Student: The target comes from HypBA2, a beta-L-arabinobiosidase of Bifidobacterium longum subsp. longum. Its sequence is: TNVDSASKSTTNVAKDADVTGTTYAEKDTNYPAKNAVDGKTVMESFWGTKGSENKTDTLNIKFKDGKQKIDDIRLYFYQSSSSQTISGYAEPANYKLEYQKDDGTWAPIADQVRTPNYAGANYNRIQFTPVETTTIRVTFTPQAGMAVGVKEIEAYNT

The starting binder is an antibody Fv: VH: QVQLVQSGAEVKKPGASVKVSCKAFGYTFTGHYLHWVRQAPGQGLEWVGWINPNSGDTNYAQKFQGRVTMTRDTSISTAYMELSRLRSDDTAVYYCARLRWGYDAFDIWGQGTMVTVSS VL: DIQMTQSPSSVSASVGDRVTIACRASESISSYLNWYQQRPGKAPQLLIYAASRLQSGVPSRFSGSGSGTDFTLTINSLQPEDFATYYCQQSYYYPWTFGGGTKLEIK

Predicted complex (target, then binder):
Amino acid sequence: TNVDSASKSTTNVAKDADVTGTTYAEKDTNYPAKNAVDGKTVMESFWGTKGSENKTDTLNIKFKDGKQKIDDIRLYFYQSSSSQTISGYAEPANYKLEYQKDDGTWAPIADQVRTPNYAGANYNRIQFTPVETTTIRVTFTPQAGMAVGVKEIEAYNT
Amino acid sequence: QVQLVQSGAEVKKPGASVKVSCKAFGYTFTGHYLHWVRQAPGQGLEWVGWINPNSGDTNYAQKFQGRVTMTRDTSISTAYMELSRLRSDDTAVYYCARLRWGYDAFDIWGQGTMVTVSS
Amino acid sequence: DIQMTQSPSSVSASVGDRVTIACRASESISSYLNWYQQRPGKAPQLLIYAASRLQSGVPSRFSGSGSGTDFTLTINSLQPEDFATYYCQQSYYYPWTFGGGTKLEIK
């Protein structure tokens, strides 16, 4: 378990994932969904929902290496406040995490411990009872008047 | 009807300050960023900065940092821009403009406030 | 700062003509390019946003194209109300910057 623990903690299985099915991934956003899985947490590389008329938007993450066991998701949000950079983004009001079951239906990820326990301005760690899945999705509810920017989503088996 | 109505023209001496108001009608005031853009006589447009009316956060162009203060009063749906230590090259029409939801563009403009700075 | 260069600075045209106005950014601004019309003594009005999207209420004779650094506003079949000054504006990087304007005059 010690060797498995060390090995597990270093592998981000969401990197380069297939983001097909993301609700606002179109080229009309200048910040496409692939930016959330490119392994970069820098300010300029994020999936941005500015321009979306949806009440919520969902980031869909299909792991490139197929079915994975995961228990740890990390979300990094983009913020526009006091920056001389891209405008109109803040962390979401809330987010929901789901995984796809073998029969293709979706289930909520259970027993989540979130750090912080609200949607943090940048880094968010979500630990949970392990699931085995090919695909996760995250549904974001934006704050009034704002869009959601996701710099990166990572998934680990820790 | 959606509109932004600004305060009237001002004549000021160099070194003084001016405070221009911008009252919103017909939409949720706190749901859109408000920007300020100025236009010197016979010249083009220059971005001054923005205020988020919901949070009160601001962002100013570096050129105006230290001389401009943007505020708002959400109870009367009104934003303000105050420019201090005025000089003659601050003479311009000052516009407030609503940031369009969805894309960074100004979809509603106030009528403009002429500020004249002369000795 | 991103410099926005408009050409021409002025153009004389007749009702019914087709006019093309160019705007060039000093570095890539993706599709974050807006066009405004300003009639004498009036505030600017939004025509085109996101390089090519027509603002609600704007006549279809206006169109925009381009991405990256080179952008174009086209007015097909000019009408008397189209004689005004046109500004491009980038909203990709702060400070947001405008082109110098193109004055469209009646011939």
């Amino acid at each position: 378990t010690n060797v498995d623990s060390a090995s597990k903690s270093t592998t981000n299985v969401a990197k380069d994932a297939d983001v097909t099915g993301t609700t606002y991934a179109e080229k009309d956003t200048n910040y496409p969904a692939k930016n959330a899985v490119d392994g970069k947490t820098v300010m300029e590389s994020f999936w941005g929902t500015k321009g979306s008329e949806n009440k919520t938007d969902t980031l869909n993450i299909k792991f490139k290496d197929g079915k994975q066991k995961i228990d740890d998701i990390r979300l990094y949000f983009y913020q526009s406040s006091s920056s001389q950079t891209i405008s109109g983004y803040a962390e979401p009001a809330n987010y929901k995490l789901e995984y796809q079951k073998d029969d293709g239906t979706w289930a909520p990820i259970a027993d989540q411990v979130r750090t912080p326990n609200y949607a943090g301005a940048n880094y968010n760690r979500i630990q949970f009872t392990p699931v085995e899945t090919t695909t996760i999705r995250v549904t974001f509810t934006p704050q009034a008047g704002m869009a959601v920017g996701v710099k990166e989503i990572e998934a680990y088996n820790t | 009807q959606v509109q932004l109505v600004q305060s009237g023209a001002e004549v000021k001496k160099p070194g003084a300050s001016v405070k221009v108001s911008c009252k919103a009608f017909g939409y949720t005031f706190t749901g859109h960023y408000l920007h300020w853009v100025r236009q010197a006589p016979g010249q083009g447009l220059e971005w001054v900065g923005w205020i988020n009316p919901n949070s009160g956060d601001t962002n100013y162009a570096q050129k105006f940092q230290g001389r401009v203060t943007m505020t708002r009063d959400t109870s009367i749906s009104t934003a303000y821009m105050e420019l201090s230590r005025l000089r003659s090259d601050d003479t311009a029409v000052y516009y407030c403009a609503r940031l369009r939801w969805g894309y960074d563009a100004f979809d509603i403009w106030g009528q403009g406030t002429m500020v004249t700075v002369s000795s | 700062d991103i410099q926005m260069t408009q050409s021409p600075s002025s153009v004389s045209a007749s009702v019914g003509d087709r006019v093309t106005i160019a705007c060039r950014a000093s570095e890539s601004i993706s599709s974050y390019l807006n066009w405004y019309q300003q009639r004498p003594g009036k505030a600017p009005q939004l025509l085109i946003y996101a390089a090519s999207r027509l603002q609600s209420g704007v006549p279809s004779r206006f169109s925009g194209s381009g991405s990256g650094t080179d952008f174009t506003l086209t007015i097909n079949s000019l009408q008397p109300e189209d004689f005004a000054t046109y500004y491009c504006q980038q909203s990709y990087y702060y400070p947001w910057t405008f082109g110098g304007g193109t004055k469209l005059e009646i011939k």

Where is the site?

Tutor: It spans strands carrying target N94, K96, E98 and T139, and loops carrying K55, Q112, N117 and Y118. Numbering runs sequentially along each chain, and I label binder residues heavy or light. All structures here are modeled, so every effect on binding is a prediction rather than a measurement.

Student: What comes of heavy W to Y at position 101, heavy G to Y at position 102 and light S to N at position 31?

Tutor: The design ranks just as poorly as the start, which remains the current lead. Neither has a reliable placement on the target, so there are no contacts to interpret for these CDR-H3 and CDR-L1 mutations.

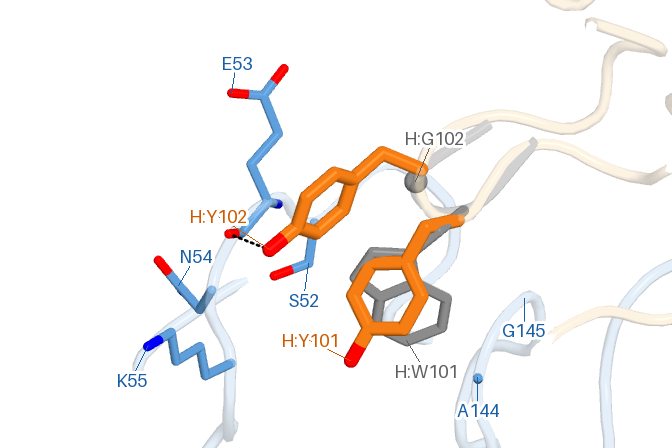
Heavy W to Y at position 101 and G to Y at position 102 are overlaid on the new pose near target E53, N54 and K55, with old side chains gray, new ones orange and target residues blue. Throughout, dashed lines are the polar contacts of just the one model drawn; the text follows the consensus of the predictions, so the two can differ.

Student: How about heavy Y to A at position 33, heavy L to V at position 99 and light Y to W at position 92?

Tutor: Predicted binding is far stronger, and this becomes the current lead. The binder now has a defined pose, with light W92 in CDR-L3 lying against target K96, E98 and T139. Heavy A33 grazes target Y118, while heavy V99 makes no lasting contact. The broad indole may cover the target's side chains well, and alanine may relieve crowding, but the credit is not separable.

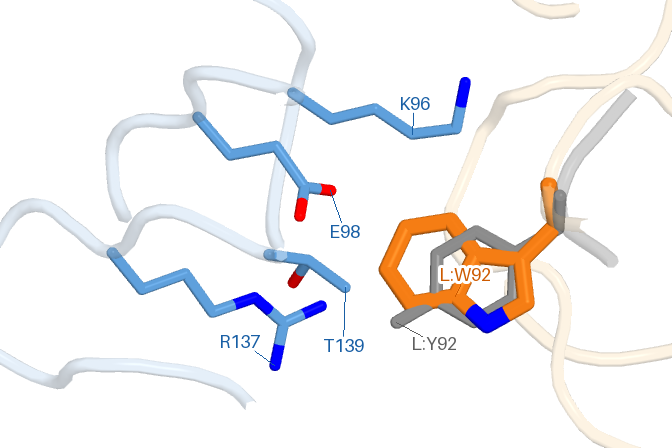
Light Y to W at position 92 is overlaid on the new pose beside target K96, E98, R137 and T139.

Student: And heavy D to E at position 104?

Tutor: It probably ranks worse, so the aspartate stays. Heavy D104 in CDR-H3 makes a hydrogen bond to target N94 and a salt bridge with K96, whereas glutamate only brushes them. With the charge unchanged, the extra methylene seems to misplace the carboxylate.

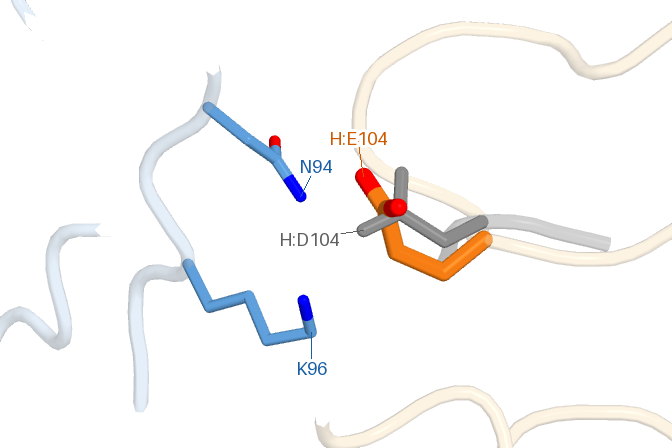
Heavy D to E at position 104 is shown with target N94 and K96.

Student: What about heavy W to Y at position 101, heavy G to A at position 102 and light W to Y at position 96?

Tutor: Together they are expected to help, and all three carry forward. Heavy Y101 rests against target N117 and Y118, as tryptophan did. Heavy A102 settles against target Q112, which glycine only skimmed, and light Y96 edges up to target N94 and K96. Heavy Y103 and light W92 gain hydrogen bonds, although heavy D104 loses its salt bridge. A snugger overall fit may explain the gain.

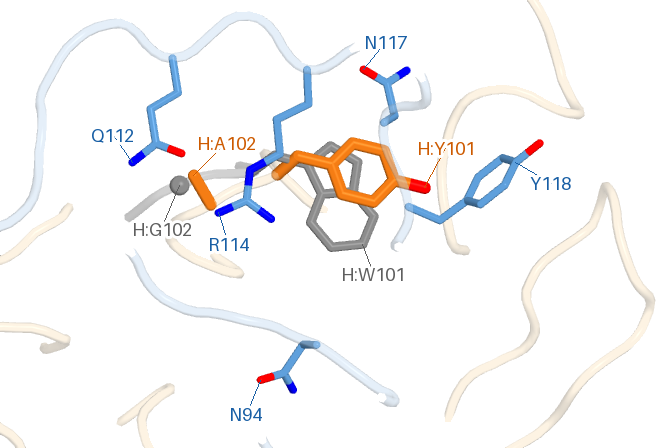
Heavy W to Y at position 101 and G to A at position 102 appear with target Q112, N117 and Y118.

Student: What happens with light Y to W at position 32, W to F at position 92 and Y to H at position 94?

Tutor: Predicted binding is far weaker, so the current lead stands. Light W32 keeps tyrosine's contacts with target K96, E98 and P108. Light F92 still meets target T139 but loses both the packing and the backbone hydrogen bond with K96. Light H94 gives up a hydrogen bond to target N94 and contact with T141. The smaller CDR-L3 rings are the likelier culprits, though neither is tested alone.

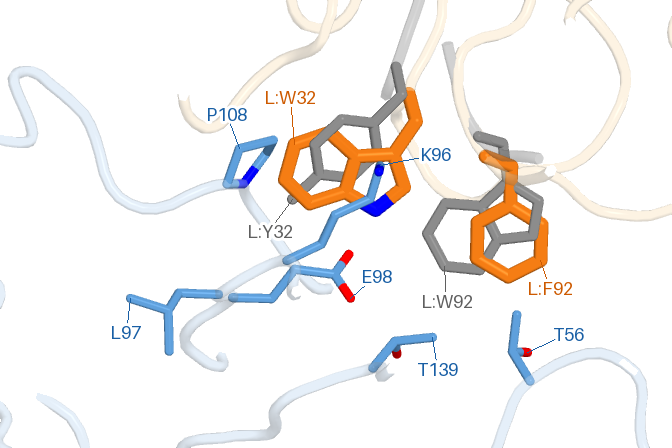
Light Y to W at position 32 and W to F at position 92 appear with target K96, E98, P108 and T139.

Student: And light E to Y at position 27, Y to W at position 32 and Y to E at position 93?

Tutor: The ranking hardly moves, and none is kept. Light position 27 stays clear of the target, and light W32 again preserves the old contacts. Light E93 trades packing against target K55, T56 and T141 for a salt bridge with K55. Hydrogen bonds come and go elsewhere, so gains and losses may cancel.

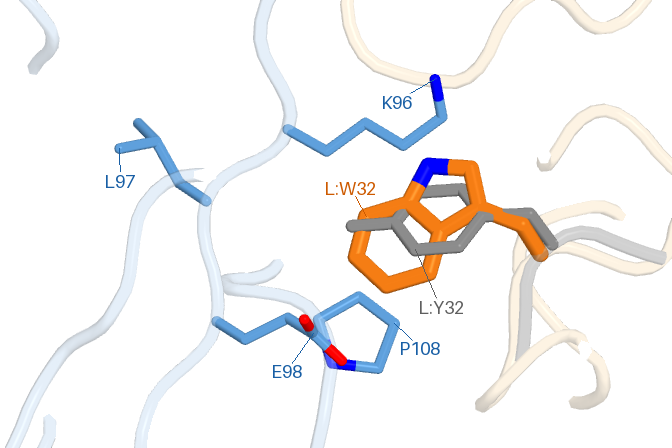
Light Y to W at position 32 is drawn with target K96, E98 and P108.

Student: How do heavy D to N at position 57, heavy R to W at position 100 and light Y to I at position 93 fare?

Tutor: This design ranks slightly better and becomes the current lead. Heavy D57 in CDR-H2 sits near target E91, another negative charge, whereas neutral N57 hydrogen-bonds to target Q143. Heavy W100 gains a faint contact with target Q112, light I93 loses most of tyrosine's packing, and heavy D104 regains its salt bridge. Relief of charge repulsion plausibly contributes, but it is not isolated.

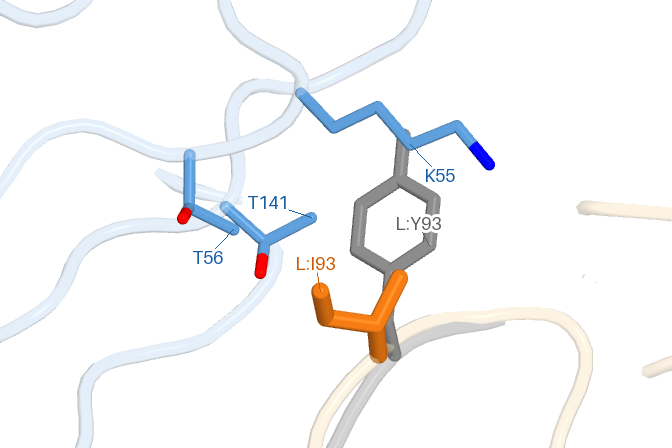
Light Y to I at position 93 is shown near target K55, T56 and T141.

Student: What of heavy Y to H at position 101 with light I to Y at position 93?

Tutor: Predicted binding is about the same, so nothing carries forward. Histidine's ring still lies against target N117 and Y118. Light Y93 recovers its packing with target K55, T56 and T141, perhaps offset by the loss of the heavy D104 salt bridge.

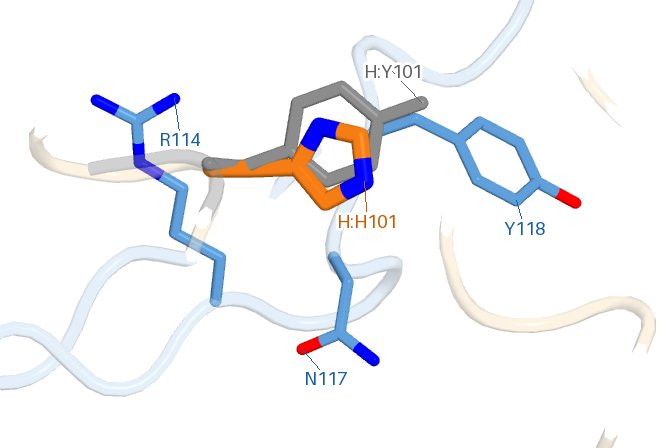
Heavy Y to H at position 101 appears with target R114, N117 and Y118.

Student: And light I to T at position 93 alone?

Tutor: It ranks level with the current lead, which stays. Both side chains only skim target K55 and T56, which may be why a hydroxyl serves as well as hydrocarbon.

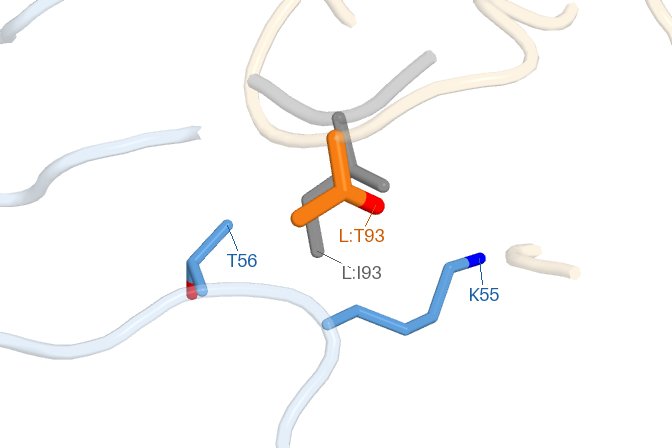
Light I to T at position 93 is drawn beside target K55 and T56.

Student: Suppose heavy Y to N at position 101 accompanies light I to T at position 93?

Tutor: That pair is expected to hurt and is dropped. Heavy N101 loses tyrosine's contact with target N117 and Y118, while light T93 remains peripheral. Since threonine alone is neutral, the missing ring is the likely cause.

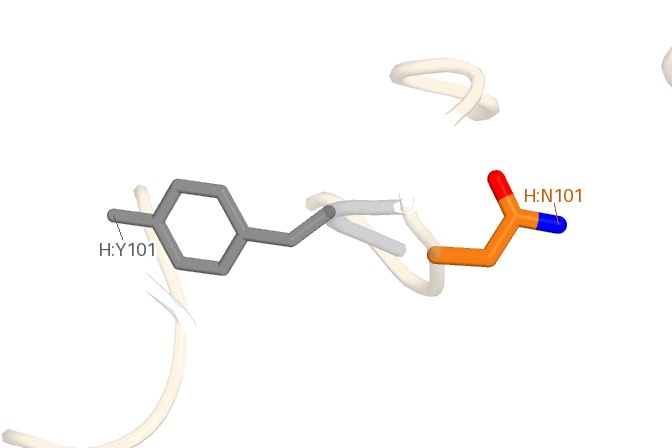
Heavy Y to N at position 101 is overlaid on the new pose, with no target residue near enough to draw.

Student: What about heavy V to I at position 99, heavy Y to H at position 101 and light I to T at position 93?

Tutor: Predicted binding is essentially unchanged, and the current lead holds. Heavy I99, like valine, has no stable target contact. Heavy H101 keeps the packing with target N117 and Y118 and adds a backbone hydrogen bond to R114, while light T93 leans on target K55. The extra contacts bring no evident benefit.

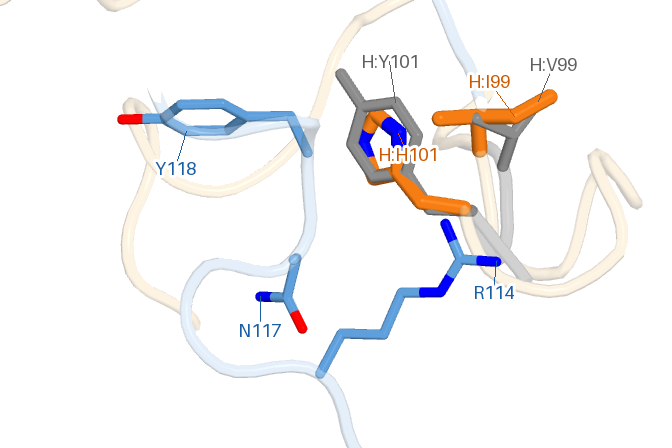
Heavy V to I at position 99 and Y to H at position 101 appear with target R114, N117 and Y118.

Student: And heavy H to Y at position 32?

Tutor: It is expected to help slightly and joins the current lead. Either ring at this CDR-H1 position only grazes target N117, so the contacts do not explain the gain.

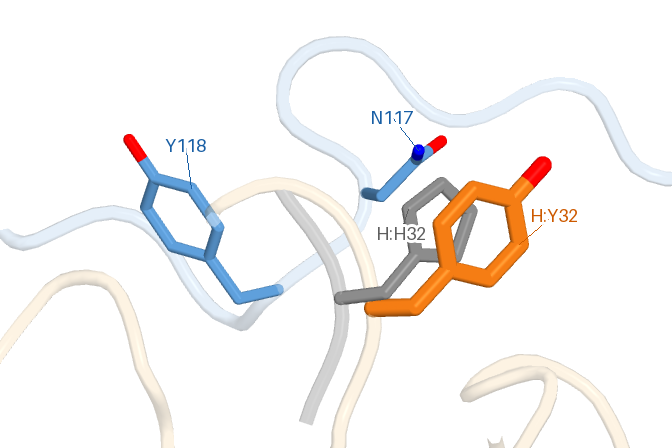
Heavy H to Y at position 32 is shown near target N117 and Y118.

Student: What follows from heavy V to I at position 99, heavy Y to H at position 101 and light I to D at position 93?

Tutor: The design ranks far worse and is set aside. Heavy I99 stays off the target, and heavy H101 still meets target N117 and Y118 but loses packing with N94. Light D93 gains a salt bridge with target K55, while neighboring light W92 loses its packing with target E98. The similar threonine design is neutral, so aspartate may unsettle CDR-L3. However, heavy position 32 also differs between them, and glutamate is tolerated in an earlier design, so charge alone is a poor explanation.

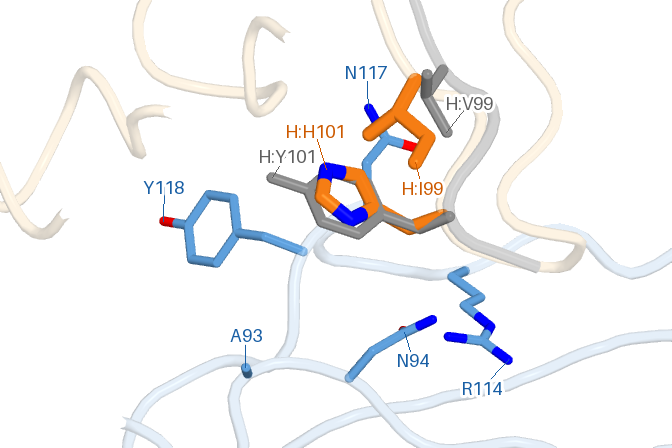
Heavy V to I at position 99 and Y to H at position 101 are drawn with target N94, R114, N117 and Y118.

Student: How about heavy W to D at position 50?

Tutor: The ranking is about the same, and tryptophan stays. Aspartate loses this CDR-H2 contact with target A93, and heavy Y103 loses a hydrogen bond to the target Q112 backbone. Apparently neither is essential.

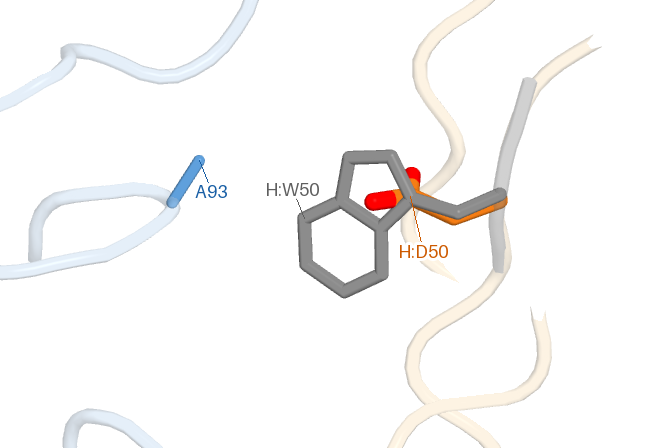
Heavy W to D at position 50 appears beside target A93.

Student: Which design is best overall?

Tutor: It carries heavy Y32, A33, N57, V99, W100, Y101 and A102 with light W92, I93 and Y96, and its predicted binding is far stronger than the start's: VH: QVQLVQSGAEVKKPGASVKVSCKAFGYTFTGYALHWVRQAPGQGLEWVGWINPNSGNTNYAQKFQGRVTMTRDTSISTAYMELSRLRSDDTAVYYCARVWYAYDAFDIWGQGTMVTVSS VL: DIQMTQSPSSVSASVGDRVTIACRASESISSYLNWYQQRPGKAPQLLIYAASRLQSGVPSRFSGSGSGTDFTLTINSLQPEDFATYYCQQSWIYPYTFGGGTKLEIK

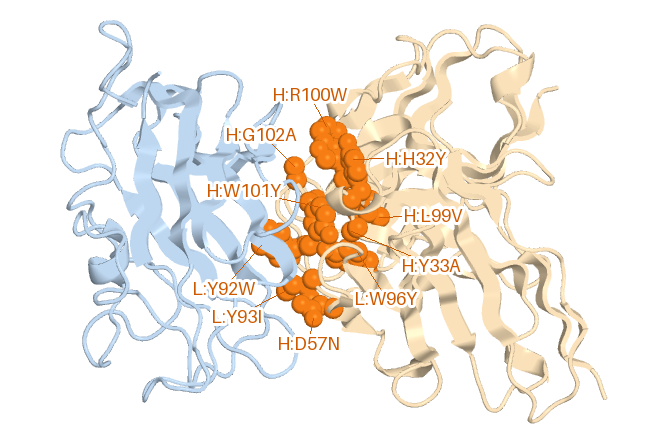
The whole final complex shows the target in pale blue, the binder in pale orange and the mutated side chains as orange spheres.

Student: So what does this target want from a binder?

Tutor: The predictions favor large aromatics at light positions 32 and 92 over target K96 and E98, with light Y96 hydrogen-bonding to K96 and light Y94 against target T141. They prefer a short acid at heavy 104 for target N94 and K96, and a ring at heavy 101 against target N117 and Y118. Heavy Y103 bonds to the target backbone around D111. Alanines at heavy 33 and 102 and a neutral amide at heavy 57 also fit, though that evidence comes from combined mutations.

Heavy 50 and light 93 look more forgiving, with aspartate suspect at the latter. The predictions argue against removing the ring at heavy 101, shrinking light 92 and 94 together and, probably, lengthening heavy D104.